# Tuning an antibody Fv against a Nostoc PAS domain

The target was a PAS domain-containing protein from the cyanobacterium Nostoc.

Target sequence: MVNVQARLREEYKRYQDLFEFIPNAYLVSDIQGKIQSANRASATLFNLQQRFLVNKPLVCFIAVEERQTFRCQLNQMHRSECDYMQEWILRIQPRDCEPFEAAITVAPIRDVKGNLTGLRWMVRDIHHV

The binder was an antibody Fv, with heavy (HC) and light (LC) chains each numbered sequentially.

Starting design: VH: QVQLQESGPGLVAPSQSLSITCTVSGFSLTRYYVNWVRQPPGKGLEWLGMILYDGDTSYNSALKSRLSISKDNSKSQVFLKMNSLHTDDTARYYCARMYRNYFAYWGQGTTLTVSS VL: DIVLTQSPASLSASVGETVTITCRASGNIDYILAWYQQKQGKSPQLLVYSATKLADGVPSRFSGSGSGTQYSLKINSLQPEDFGSYYCQHYEDRIATFGGGTKLEIK

Folding the sequences together gives this model.
């Protein structure tokens, strides 16, 4: 019992390490897509350091020609009552790089009353080098 | 197959100008950046500059006043021009294609010798 | 502009040994780092991207690691084909930067 605080800290660190080192870009946003957290793979995928990703709208990293599609699909997420993960194939626009096609998996975050409180994102480069 | 191939004059006198052509195949210059990198004999790699898919350019700041990169999308060719050559410009010159922020594909390189 | 400092500049090792090459950035580059191998007389080839990911066809004896400003390339159980030069590279603000290189020679 004396070490409950230490064990909680160790489990929190393990969770943080999994988040940081998952091979695909993983992000959490508010319901409007404003980035709240981003892992290590997000920095390399978007060509922008993690700390500068935070507080940016995710739409800024969607290719200009795909932004309307992104907004429409995001609005459908706001209207949906399902907790299904959805996968979108869109061109993304990293900082100072060419756009490329990515698979974007999005899942809602809901409170106990079912209200949408945020979104989880996984972004995968679908082109191999 | 993605391929890049450099061609150039081989030997040029000091103070003259250089023009090297990179001919690409397997991808479109309207979708990818192309970069120029050189390597003096026995020395490391030096990035020279790039041309973006929209035609914008970025250059190594130390060489910017002497460099010009252009392209012809319809011919799949990228051109490196360098003025006021010195013997220090003797090197192997590569073109390379970026994917995201890394050079995934390289040409074989062409050697330029600057000698009187 | 980010400056990449590689060490050592040259290294002699025997087949079967394990070696580590380091690349230090002048500022935080947040895993935006690639490693290239160049065999004598050949073009550079991508080994590692995103600091830790192996390019297709690269043997698992190669590994990349690091964070922040400090990165490493490790080669376990050196093979004859591993001798050559190694370069790290970063890209930011439309500027690419290479490290000075590390020449790996047979002892």
């Amino acid at each position: 019992m004396v070490n409950v605080q230490a064990r909680l800290r160790e489990e929190y660190k393990r969770y943080q390490d999994l988040f940081e080192f998952i091979p695909n870009a993983y992000l959490v946003s508010d319901i409007q897509g404003k980035i709240q957290s981003a892992n290590r793979a997000s920095a390399t995928l978007f060509n922008l350091q993690q700390r500068f990703l935070v507080n940016k709208p995710l739409v800024c990293f969607i290719a200009v020609e795909e932004r309307q599609t992104f907004r429409c699909q995001l609005n459908q997420m706001h209207r949906s009552e399902c907790d299904y993960m959805q996968e979108w194939i869109l061109r993304i626009q990293p900082r100072d790089c060419e756009p490329f096609e990515a698979a974007i998996t999005v899942a809602p975050i809901r409170d106990v009353k079912g209200n949408l409180t945020g979104l989880r994102w996984m972004v995968r480069d679908i082109h191999h080098v | 197959q993605v391929q890049l191939q450099e061609s150039g004059p081989g030997l040029v006198a000091p103070s003259q100008s250089l023009s090297i052509t990179c001919t690409v195949s397997g991808f479109s210059l309207t979708r990818y950046y192309v970069n120029w990198v050189r390597q003096p004999p026995g020395k490391g790699l030096e990035w020279l500059g790039m041309i973006l898919y929209d035609g914008d350019t970025s250059y190594n700041s130390a060489l910017k006043s002497r460099l010009s990169i252009s392209k012809d999308n319809s011919k799949s060719q990228v051109f490196l021009k360098m003025n006021s050559l010195h013997t220090d410009d003797t090197a192997r010159y590569y073109c390379a294609r970026m994917y995201r922020n890394y050079f995934a594909y390289w040409g074989q390189g062409t050697t330029l010798t600057v000698s009187s | 502009d980010i400056v990449l400092t590689q060490s050592p500049a040259s290294l002699s090792a025997s087949v079967g040994e394990t070696v580590t090459i380091t690349c230090r950035a002048s500022g935080n580059i947040d895993y935006i780092l690639a490693w290239y191998q160049q065999k004598q007389g050949k073009s550079p080839q991508l080994l590692v991207y995103s600091a830790t990911k192996l390019a297709d066809g690269v043997p698992s004896r190669f590994s990349g690691s690091g964070s922040g400003t400090q990165y490493s390339l490790k080669i376990n159980s050196l093979q004859p084909e591993d001798f050559g030069s190694y370069y790290c590279q970063h890209y930011e603000d439309r500027i690419a930067t290479f490290g000075g290189g590390t020449k790996l020679e047979i002892k």

The site on the target spanned a helical patch around R40, A43 and T44, the adjoining N47 to Q50 loop, an acidic loop from D96 to E98, strand residues F100 and D125, and a tail ending at V129. Every structure and binding effect described here came from computation, and none from laboratory measurement. Each variant was compared with the parent sequence, meaning the best design up to that point.

1. The first variant was HC Y99K/LC Y31F. HC Y99, in CDR-H3, had hydrogen-bonded to target D125 and rested against it, H127 and V129, while LC Y31, in CDR-L1, lay against target R40. With these changes, predicted affinity fell sharply. LC F31 still met R40, but HC K99 bonded to the backbone of target H128 and touched V129, forming no salt bridge with D125. Losing the tyrosine's fit was a plausible cause, though the changes were not separated. The parent sequence stayed.

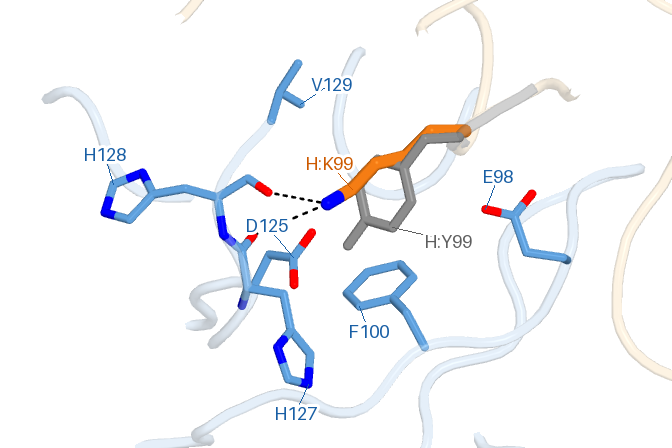
HC Y99K near target D125, H127, H128 and V129, with the old side chain in gray, the new one in orange and target residues in blue. Throughout, dashed lines are the polar contacts of just the one model drawn; the description keeps to bonds found in a majority of the models.

2. LC D30L replaced a CDR-L1 aspartate that sat against target A43, Q49 and Q50 and hydrogen-bonded to the Q50 backbone. Our calculations indicated that it strongly disfavored complex formation, and it was dropped. The variant could not be placed reliably on the target. A leucine side chain cannot accept a hydrogen bond, which probably made it a poor partner for this polar loop.

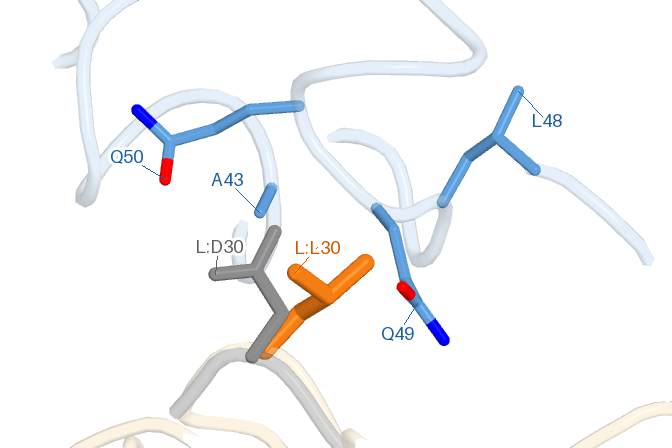
LC D30L, laid onto the parent's pose, beside target A43, Q49 and Q50.

3. LC Y31S removed the aromatic ring that lay against target R40. Under this change, predicted binding was about the same, so the tyrosine stayed. Serine still reached R40, LC S67 joined it there, and contacts appeared between HC Y99 and target F100 and between LC Y91 and target N47. The ring seemed dispensable.

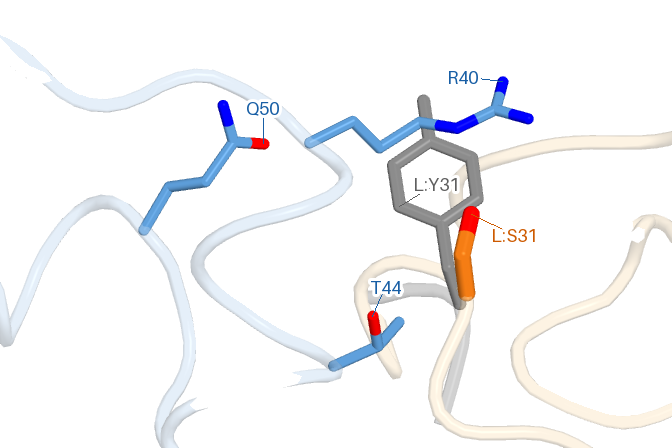
LC Y31S with target R40, T44 and Q50.

4. HC N101S shortened a CDR-H3 asparagine that touched and hydrogen-bonded to target N47. The predicted consequence was much weaker binding, with no dependable model of the complex, and the change was discarded. Two asparagine amides can pair as donor and acceptor. Serine is also polar, but may have been too short to bridge the gap.

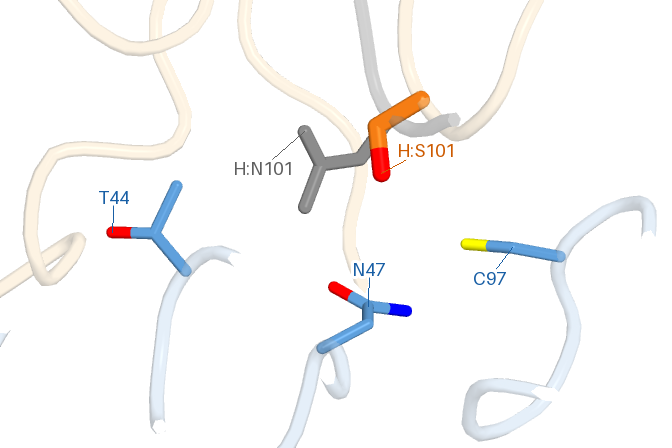
HC N101S with target T44, N47 and C97.

5. HC Y33K changed a CDR-H1 tyrosine that lay along target D96, C97 and E98 and hydrogen-bonded to the C97 backbone. This variant was predicted to bind about as tightly as the parent sequence and was not adopted. Lysine formed a salt bridge with E98, and HC Y32 moved from E98 to a hydrogen bond with target H127. A charge pair suited the acidic loop, but apparently only made up for the tyrosine's lost contacts.

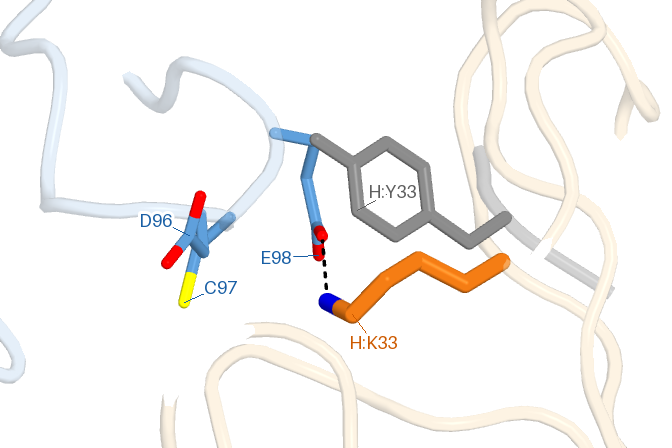
HC Y33K beside target D96, C97 and E98.

6. HC Y99L/LC S50L put leucine in place of two hydroxyl-bearing residues. HC Y99 had bonded to target D125 and touched H127 and V129, while LC S50, in CDR-L2, had touched and bonded to target T44. For this binder, the pair severely hindered predicted binding and was set aside. No trustworthy binding geometry emerged. Both side-chain hydrogen bonds became impossible, so either loss, or both, could have been responsible.

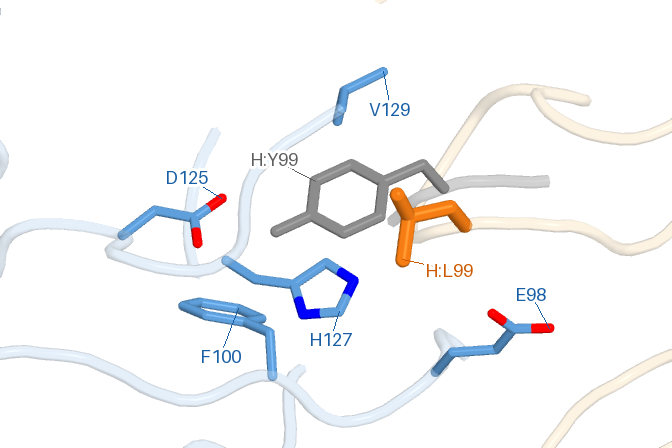
HC Y99L near target F100, D125, H127 and V129.

7. HC R31E reversed the charge of a CDR-H1 residue that only grazed target E98. With this change, computed affinity rose, and the variant became the parent sequence. The glutamate also just brushed E98, and the only added contact was between HC Y99 and target F100. Local contacts did not explain the gain, particularly as an acid now sat near another acid.

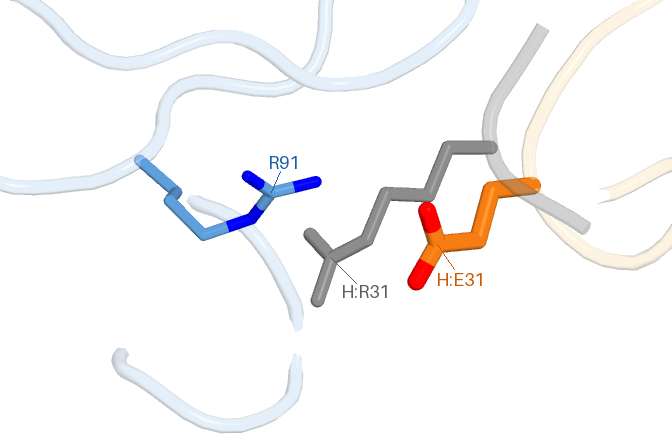
HC R31E with target R91.

8. HC Y102F/LC A55K altered two residues near target V129: the CDR-H3 tyrosine rested against it, and the CDR-L2 alanine scarcely reached it. Our calculations indicated that the pair favored complex formation, and both changes were carried forward. HC F102 kept its contact and LC K55 now pressed against V129 too, although HC R100 lost a hydrogen bond to the target T44 backbone. A phenyl ring and lysine's long hydrocarbon stem may have enclosed the valine better, but neither change could be credited alone.

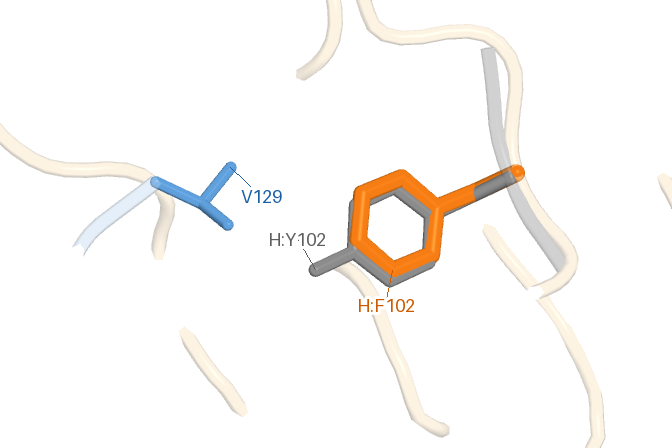
HC Y102F next to target V129.

9. LC A96V enlarged a CDR-L3 residue with no consistent target contact. Under this change, modelled binding was essentially unaffected, and alanine was retained. Valine made no steady contact either, which probably explained the indifference. Elsewhere, HC Y53 gained a contact with target E98, while HC Y99 and HC N101 stopped packing against target D125 and N47, respectively.

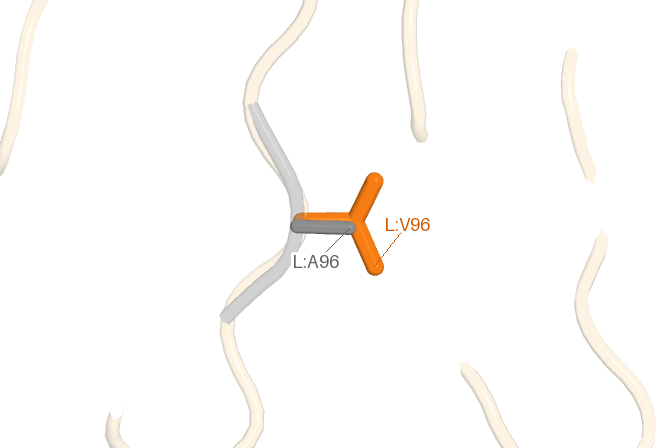
LC A96V, with no target residue close enough to be drawn.

10. LC Y31S was tried again in the updated parent sequence, where the tyrosine still leaned on target R40. Predicted binding held roughly steady, and the parent sequence stood. Serine again touched R40, this time without shifts elsewhere. Agreement across two backgrounds strengthened the case that this position did not need a large side chain.

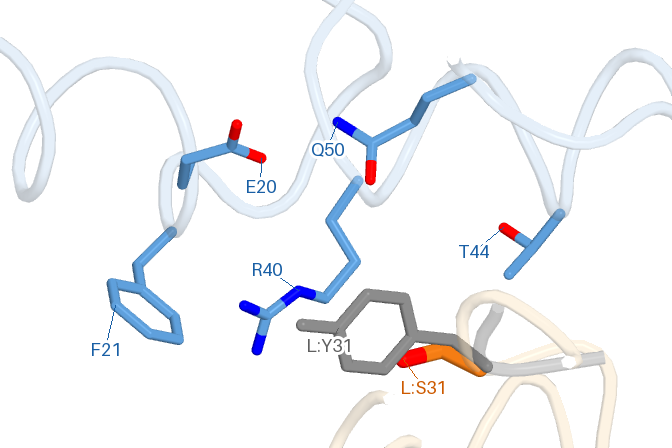
LC Y31S with target E20, F21, R40, T44 and Q50.

11. HC Y99R/LC I32F changed the tyrosine bonded to target D125 and a CDR-L1 isoleucine nestled against target A43, T44 and N47. The variant was predicted to bind far less tightly than the parent sequence and was not kept. Its position on the target was uncertain. Arginine could in principle pair with D125, but might not have matched the tyrosine's shape, and phenylalanine might have crowded the helix. Their effects could not be disentangled.

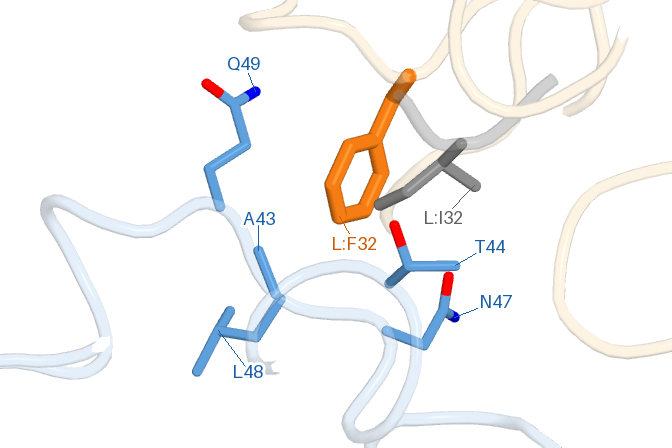
LC I32F beside target A43, T44 and N47.

12. HC A104L enlarged a CDR-H3 alanine that had no lasting contact with the target. For this binder, the change helped predicted binding, and it joined the parent sequence. Leucine just reached target V129. It may have extended the nonpolar surface around that valine or steadied the loop, but so light a touch explained little by itself.

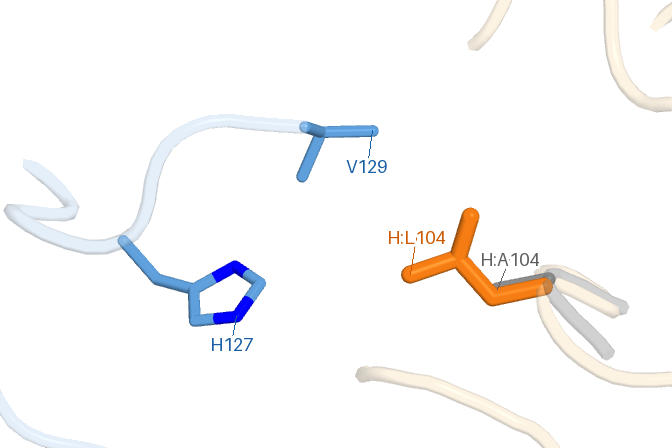
HC A104L near target H127 and V129.

13. HC Y99S/R100K changed adjacent CDR-H3 residues. The tyrosine had touched target F100, D125, H127 and V129 and bonded to D125, while the arginine lay against target L45 and F100 and formed a salt bridge with D125. With these changes, predicted affinity fell, and neither was kept. HC K100 preserved the salt bridge and F100 contact but missed L45, and HC S99 merely skimmed target E98. HC Y33 also lost its hold on E98. New contacts from HC Y53 and HC L104 apparently could not compensate for the two smaller side chains.

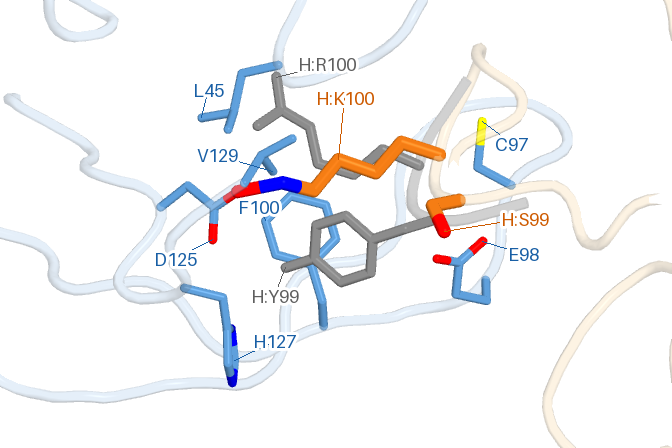
HC Y99S/R100K among target L45, E98, F100, D125, H127 and V129.

14. LC Y91D replaced a CDR-L3 tyrosine that covered target D96 and C97 and hydrogen-bonded to the D96 backbone. Our calculations indicated that it heavily disfavored complex formation, so the tyrosine remained. No reliable bound arrangement was found. The change removed a broad ring and brought negative charge toward an acidic loop, and both effects probably hurt.

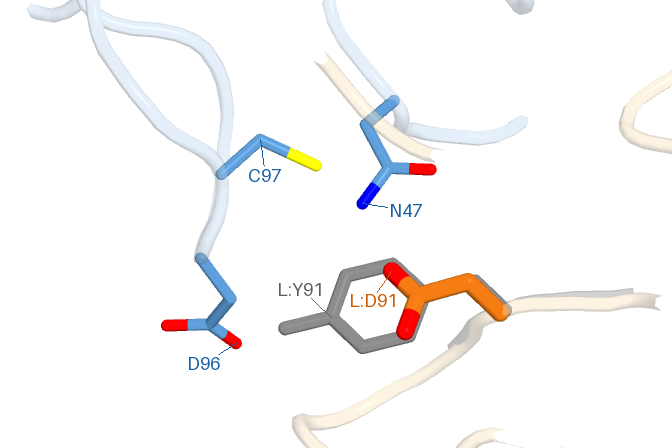
LC Y91D with target N47, D96 and C97.

15. HC Y99W changed only the tyrosine that bonded to target D125 and contacted F100, H127 and V129. Under this change, predicted binding was worse, and it was not carried forward. Tryptophan kept H127 and V129 but lost D125 and F100, and neighboring HC R100 slipped off target L45. Aromatic character alone seemed insufficient: the position appeared to need tyrosine's size and well-placed hydroxyl.

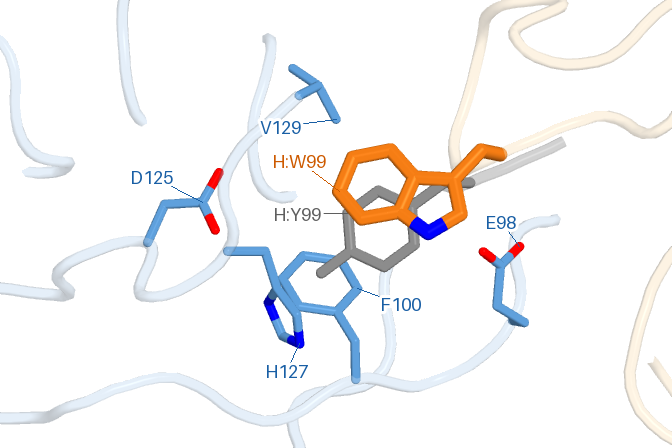
HC Y99W among target F100, D125, H127 and V129.

16. HC E31L replaced the glutamate that brushed target E98. The computed result was that binding held about level, so the glutamate stayed. Leucine was just as marginal a contact, while LC D56 gained packing and a hydrogen bond with target H128. Since an uncharged residue did as well here, the earlier predicted gain may have come from removing arginine more than from adding an acid.

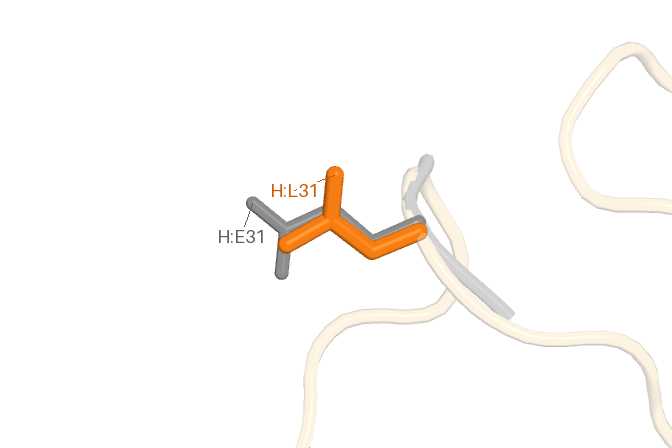
HC E31L, with no target residue near enough to be shown.

The best design was variant 12, carrying HC R31E/Y102F/A104L and LC A55K. It was predicted to bind far better than the starting design, with a confidently modelled interface.

Final design: VH: QVQLQESGPGLVAPSQSLSITCTVSGFSLTEYYVNWVRQPPGKGLEWLGMILYDGDTSYNSALKSRLSISKDNSKSQVFLKMNSLHTDDTARYYCARMYRNFFLYWGQGTTLTVSS VL: DIVLTQSPASLSASVGETVTITCRASGNIDYILAWYQQKQGKSPQLLVYSATKLKDGVPSRFSGSGSGTQYSLKINSLQPEDFGSYYCQHYEDRIATFGGGTKLEIK

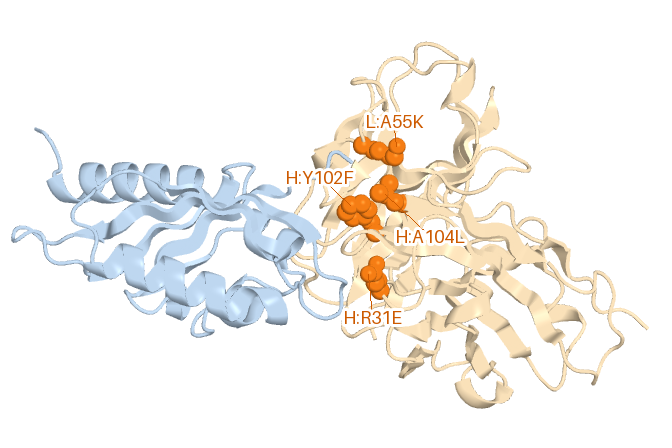
The whole final complex, with the target in pale blue, the binder in pale orange and side chains that differ from the start as orange spheres.

For this target, the predictions favored preserving a core of closely fitted polar and aromatic contacts. That meant tyrosine at HC 99 for target D125, asparagine at HC 101 for target N47, aspartate at LC 30 for the target Q50 backbone, and tyrosine at LC 91 for target D96 and C97. HC R100, LC I32 and LC S50 also carried the modelled interface, though they were only changed alongside HC Y99, leaving their own requirements uncertain.

The predicted gains came at the margins, from replacing arginine at HC 31 and from adding hydrocarbon surface around target V129 through HC L104 and the HC F102/LC K55 pair. LC 31 tolerated serine, HC 33 lysine and LC 96 valine. The predictions argued against trading core hydrogen-bonding groups for leucine, shortening HC N101, placing an acid at LC 91, or replacing HC Y99, even with another aromatic residue.